Minibinder mutants against a RadC family protein

The target was a RadC family protein from Enterobacterales, possibly a single domain of it.

Target sequence: LKETTCWVERTIQMVNYRLISLALTRVLYLNNQNQLIAGETLFTGTINRTEVHPREVIKRALYHNAAAVVLAHNHPSGEVTPSKADRLITERLVQALALVDIRVPDHLIIGGSQVFSFAEHGLL

Starting binder: QPPESSVDIEIEAVRRDGRTYNRIRVTLEREGADGRYRNIIIRNLLRRGWRRTSEDIMEREVRQ

All structures and binding effects were computed, not measured.

1. R63→P changed a binder loop residue with no steady target contact. Once it was introduced, the design became a tighter binder in the prediction, and this mutant became the running best. P63 made no steady contact either, though binder R48 gained packing on target L62 and binder Y37 lost its hydrogen bond to target R60. Proline may have stiffened the loop.

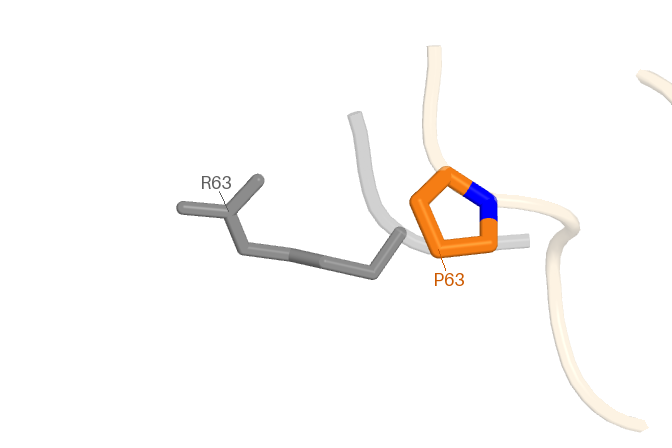
R63→P, with the old side chain gray and the new one orange; target residues, blue in these close-ups, are too distant to appear here. The close-ups each come from a single predicted structure, whose polar contacts are dashed; the description keeps to bonds found in a majority of the models.

2. E4→P replaced a loop residue that had formed a salt bridge with target R60 at the start but had no steady contact in the running best. This mutant was predicted to bind more strongly than the running best, and the swap was kept. P4 had no steady partner, while binder Y37 regained its bond to target R60. Reduced loop flexibility was again a possible reason.

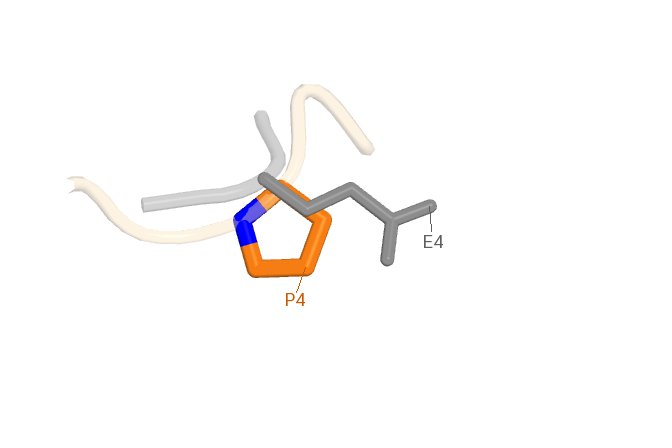
E4→P, with no target residue near enough to draw.

3. I11→L/R48→A/W50→F altered strand 1, the helix and a loop. I11 had packed on target I58 and L99, and W50 on target V100. R48 had rested on target L62 and hydrogen-bonded to N65 and the backbone of A66, V100 and D101. Relative to the running best, the swaps greatly weakened the predicted association. No reliable pose emerged. Removing the arginine's bonds was a plausible cause, but was not tested separately here.

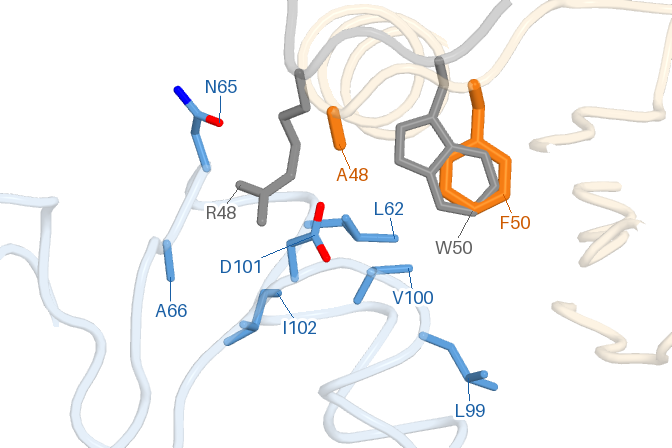
R48→A and W50→F beside target L62, N65, A66 and L99 to I102.

4. I41→V shortened a helix residue that packed on target L62. Under this swap, the predicted affinity moved sharply downward. V41 still touched L62, so the contacts did not explain the loss; the smaller side chain may have filled the space less well.

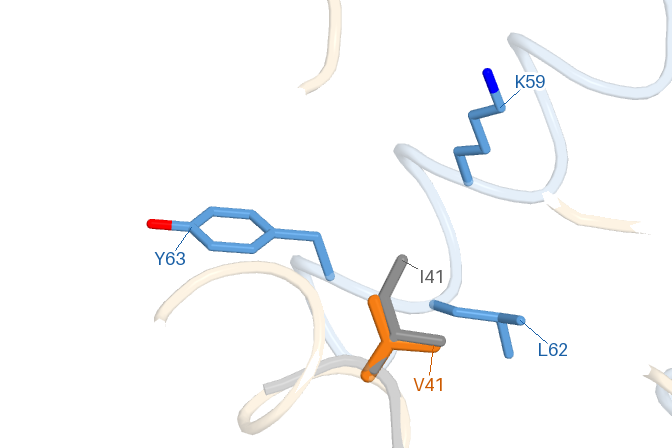
I41→V beside target K59, L62 and Y63.

5. R48→S replaced the helix arginine that reached target L62, N65, A66, V100 and D101. With serine in place, the design became a much weaker binder in the model. S48 only grazed N65. It was presumably too short to reach the backbone carbonyls to which arginine could donate hydrogen bonds.

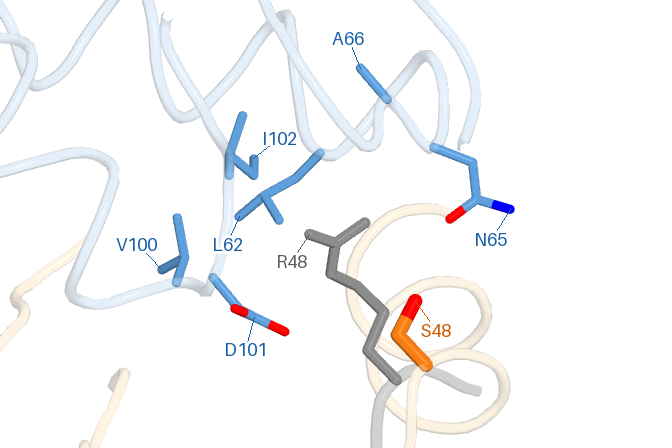
R48→S beside target L62, N65, A66 and V100 to I102.

6. I9→F/N22→D/R48→M changed that arginine and two strand residues. I9 had packed on target R55, I58 and K59, and N22 had hydrogen-bonded to the backbone of target L99. The mutant was expected to bind far less strongly than the running best. Its placement was uncertain. Neither aspartate nor methionine has a side-chain donor for a backbone carbonyl, and phenylalanine adds bulk, so any of the swaps could have contributed.

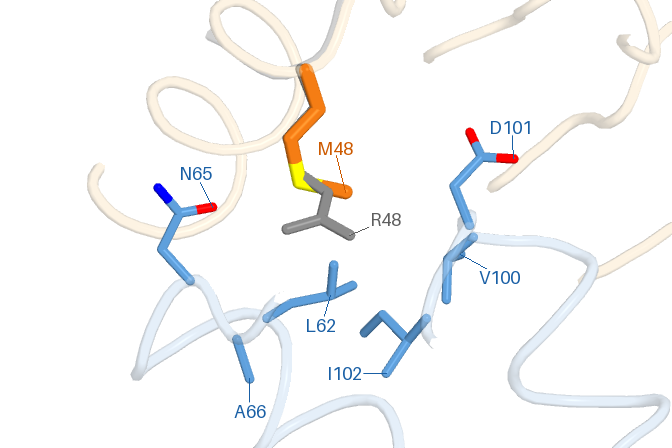
R48→M laid onto the earlier pose, near target L62, N65, A66 and V100 to I102.

7. L45→I changed the branching of a helix residue that packed on target L62. Relative to the running best, it weakened the modelled association. I45 kept that contact, but binder I9 lost target I58, and binder I11 and N22 lost their packing and hydrogen bond at target L99. Branching close to the backbone may have altered how the helix and strands sat together.

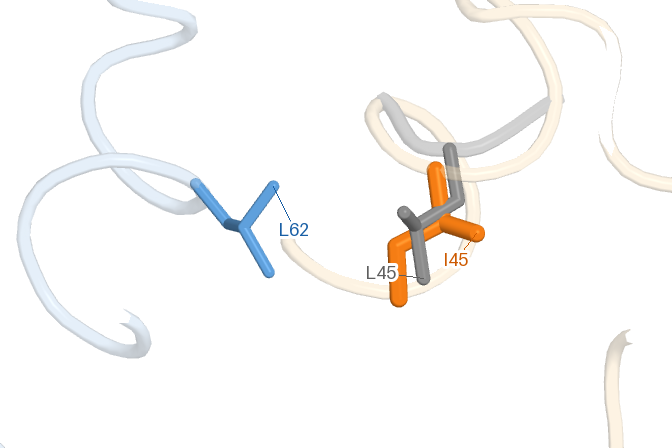
L45→I beside target L62.

8. V7→I/D8→Y/L45→F enlarged two strand 1 residues and the helix leucine on target L62. V7 had made a backbone hydrogen bond to target K59, while D8 had no steady contact. Under these swaps, the computed affinity fell steeply. The model found no convincing pose. Crowding was possible, but could not be assigned to one swap.

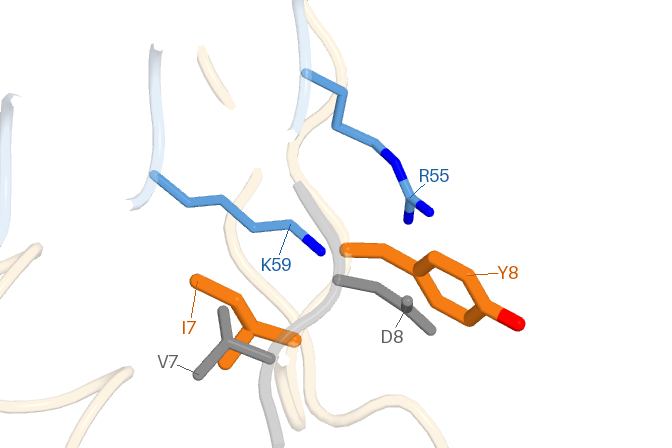
V7→I and D8→Y beside target R55 and K59.

9. V7→T/I9→V/I41→V changed the residue bonded to target K59, the isoleucine on target R55, I58 and K59, and the isoleucine on target L62. Once these were introduced, the design was predicted to be a much weaker binder. T7 kept the backbone bond, V9 lost I58, V41 added target Y63, and binder E29 formed a salt bridge with K59. I41→V had been very costly alone and could have accounted for the result.

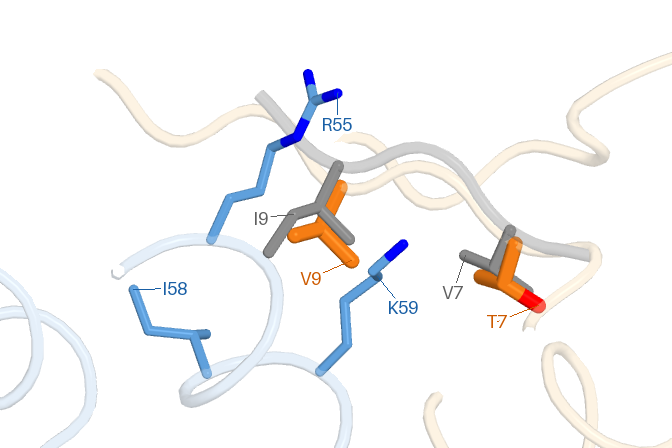
I9→V and V7→T beside target R55, I58 and K59.

10. I9→M put a flexible, unbranched side chain where isoleucine had packed on target R55, I58 and K59. As modelled, this mutant seemed to bind far less strongly than the running best. The pose shifted, with M9 packing on target K59 and L62 and making a backbone hydrogen bond to R55. Binder I11 and N22 lost their contacts with target L99, and R48 its bond to target D101. Methionine apparently pulled the binder away from the L99 side of the site.

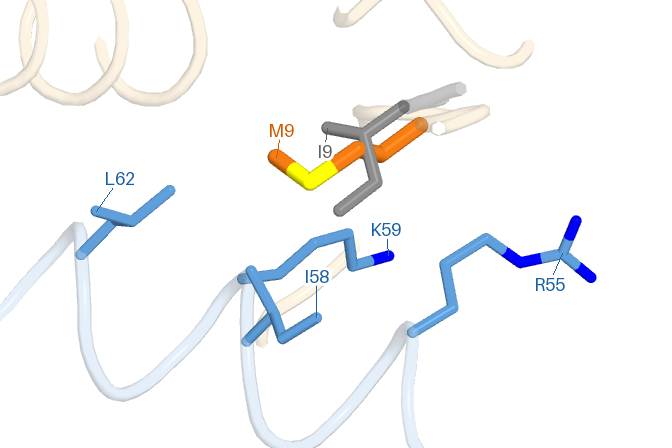
I9→M beside target R55, I58, K59 and L62.

11. I41→R put a charge on the helix position that packed on target L62. Relative to the running best, it severely weakened the predicted association. No dependable pose was found. Arginine probably suited neither the nonpolar leucine nor the positive target K59 nearby.

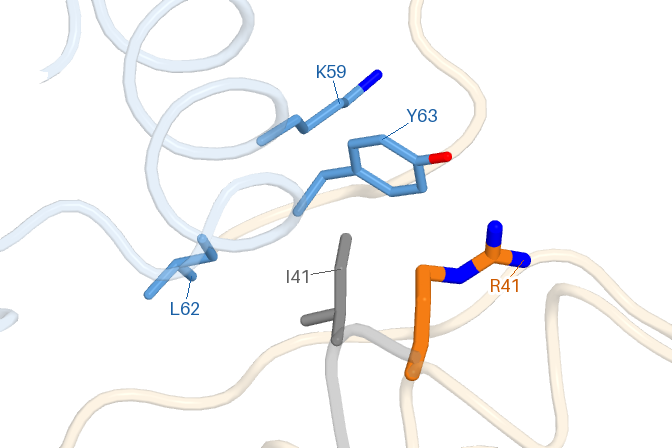
I41→R laid onto the earlier pose, near target K59, L62 and Y63.

12. V7→Q replaced the strand residue whose backbone bonded to target K59. Under this swap, the expected affinity dropped a long way. Q7 had no steady contact. Binder Y37 picked up K59, but I9 lost target R55 and I58, and N22 its bond to target L99. Valine's β-branching favors an extended backbone, and glutamine may have held the strand less well.

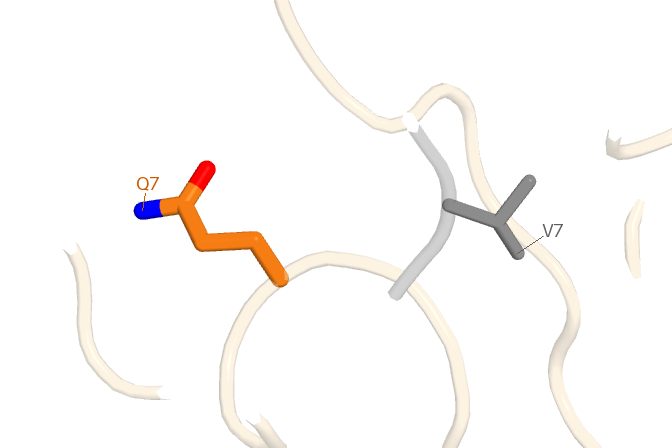
V7→Q, with the old binder laid onto the new pose and no target residue near enough to draw.

13. N22→R/I41→Y/R48→N changed the residue bonded to target L99, the isoleucine on target L62, and the arginine spanning target L62 to D101. With these swaps, the design became a weaker binder in the prediction. R22 kept the bond to L99 and packed on it. Y41 packed on target K59, L62 and Y63 and bonded to the K59 backbone, while N48 retained only the bond to target N65. Binder I9 lost target R55 and I58, and Y37 lost target R60. The loss was milder than with R48→S, perhaps because the new contacts partly compensated.

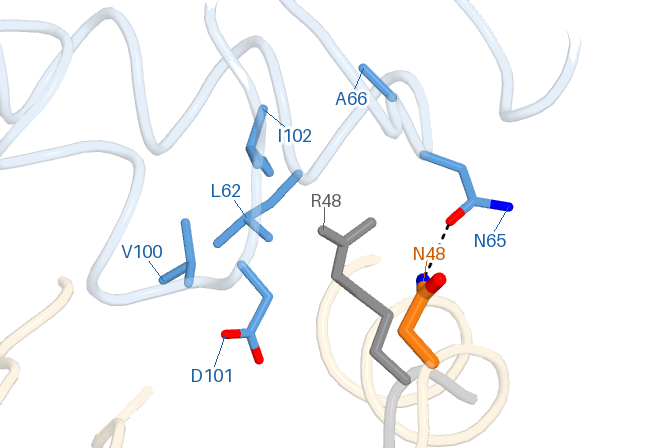
R48→N beside target L62, N65, A66 and V100 to I102.

14. R48→W put a large ring in place of the arginine bonded to target N65, A66, V100 and D101. The mutant appeared, by prediction, to bind much less strongly than the running best. It had no well-defined pose. Size was evidently no substitute for arginine's flexible reach and hydrogen-bond donors.

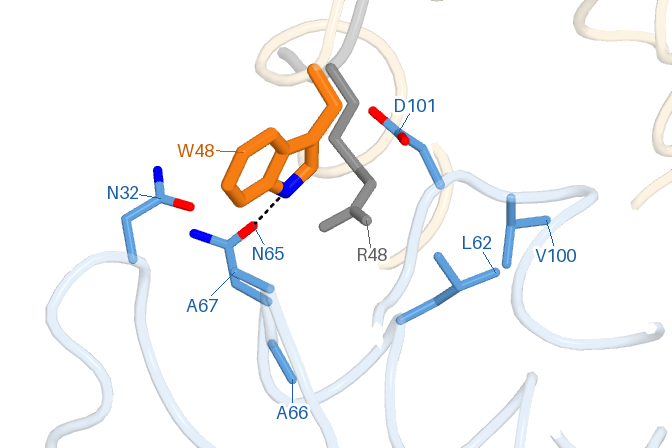
R48→W beside target N32, L62, N65 to A67, V100 and D101.

15. D8→Y changed a strand 1 residue with no steady target contact. Relative to the running best, it weakened the computed association, although Y8 gained packing on target R55. Losing a negative charge near target R55 and K59 may have outweighed that contact. The loss was smaller than in mutant 8, suggesting that the other swaps there had added to it.

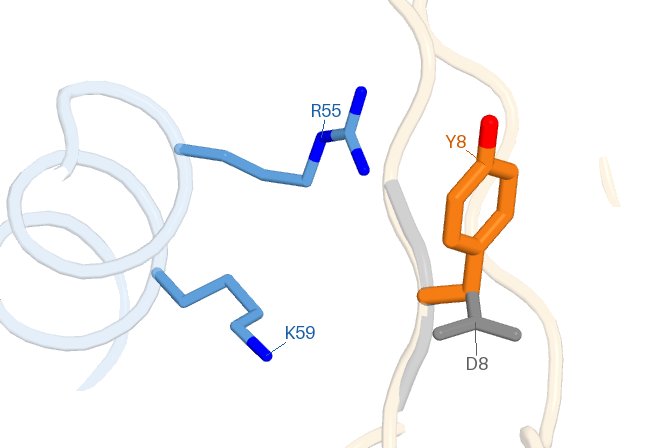
D8→Y beside target R55 and K59.

16. V7→T/T27→A/W50→F changed the residue bonded to target K59, a strand 2 residue without steady contact, and the loop tryptophan on target V100. Under these swaps, the predicted affinity moved upward, and the mutant became the running best. T7 and F50 preserved the old contacts, and A27 made none. Binder I41 gained target K59 and binder R60 bonded to the backbone of target L99, while I9 lost target R55 and both I9 and I11 lost target I58. Threonine kept the β-branching and phenylalanine the aromatic surface, which may have allowed a better fit, but no single swap could be credited.

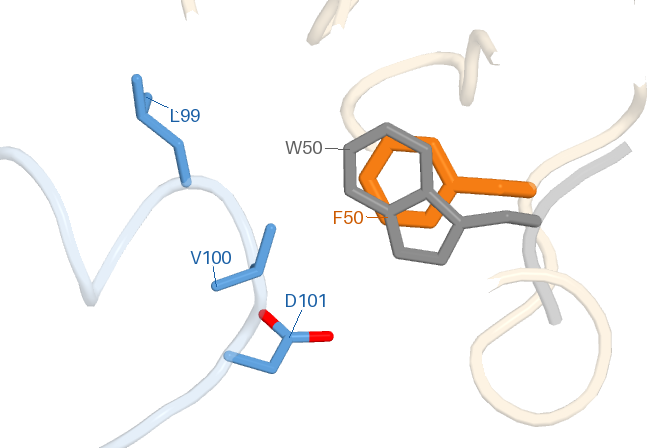
W50→F beside target L99, V100 and D101.

17. I11→P replaced the strand 1 residue packed on target L99. Once it was introduced, the design became a far weaker binder in the model. The binder could not be placed with confidence. Proline lacks a backbone NH and probably distorted the strand.

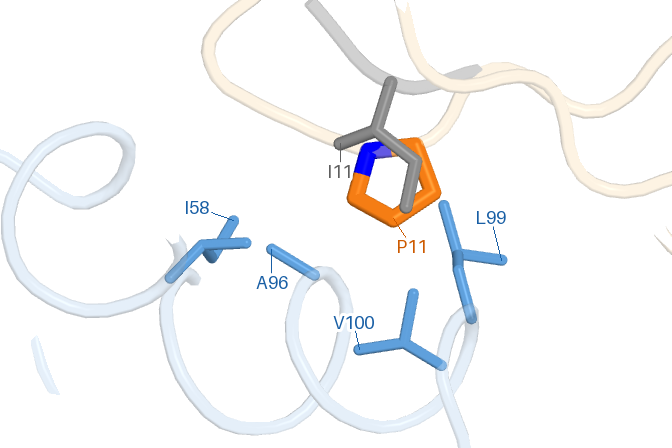
I11→P laid onto the earlier pose, near target I58, A96, L99 and V100.

The best design overall was mutant 16, carrying E4→P/V7→T/T27→A/W50→F/R63→P. It was predicted to bind far better than the starting design, with a confidently modelled interface.

Final binder: QPPPSSTDIEIEAVRRDGRTYNRIRVALEREGADGRYRNIIIRNLLRRGFRRTSEDIMEREVPQ

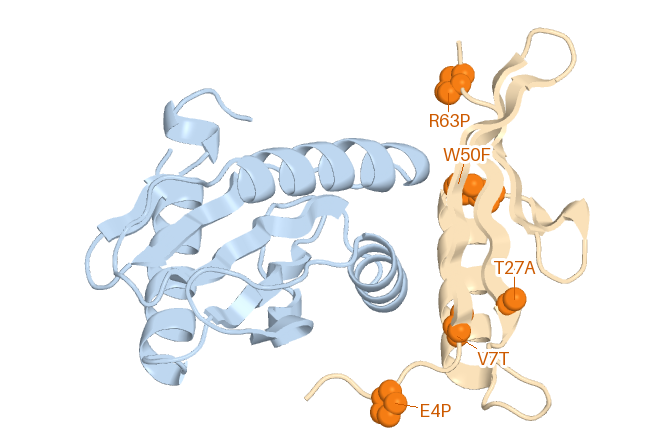
The final complex, with the target pale blue, the binder pale orange and the changed side chains as orange spheres.

The predictions favored a binder that covered target K59, L62, Y63, L99 and V100 and hydrogen-bonded to the neighboring backbone. On the binder's helix, they favored arginine at 48, reaching target N65, A66 and V100, with isoleucine at 41 and leucine at 45 against target L62. Binder Y37 and I40 covered target Y63, and N44 bonded to the backbone of target L62 and Y63.

On the strands, they favored a small β-branched residue at 7 and isoleucine at 9, both against target K59. Binder I11 and N22 met target L99, binder R60 paired with target D101, and an aromatic residue at 50 covered target V100. Proline suited loop positions 4 and 63.

The changes to avoid were proline at 11, serine or tryptophan at 48, valine or arginine at 41, glutamine at 7, methionine at 9 and, less severely, isoleucine at 45 or tyrosine at 8. Even conservative swaps against target L62 lowered the predicted affinity, and a new contact did not by itself raise it.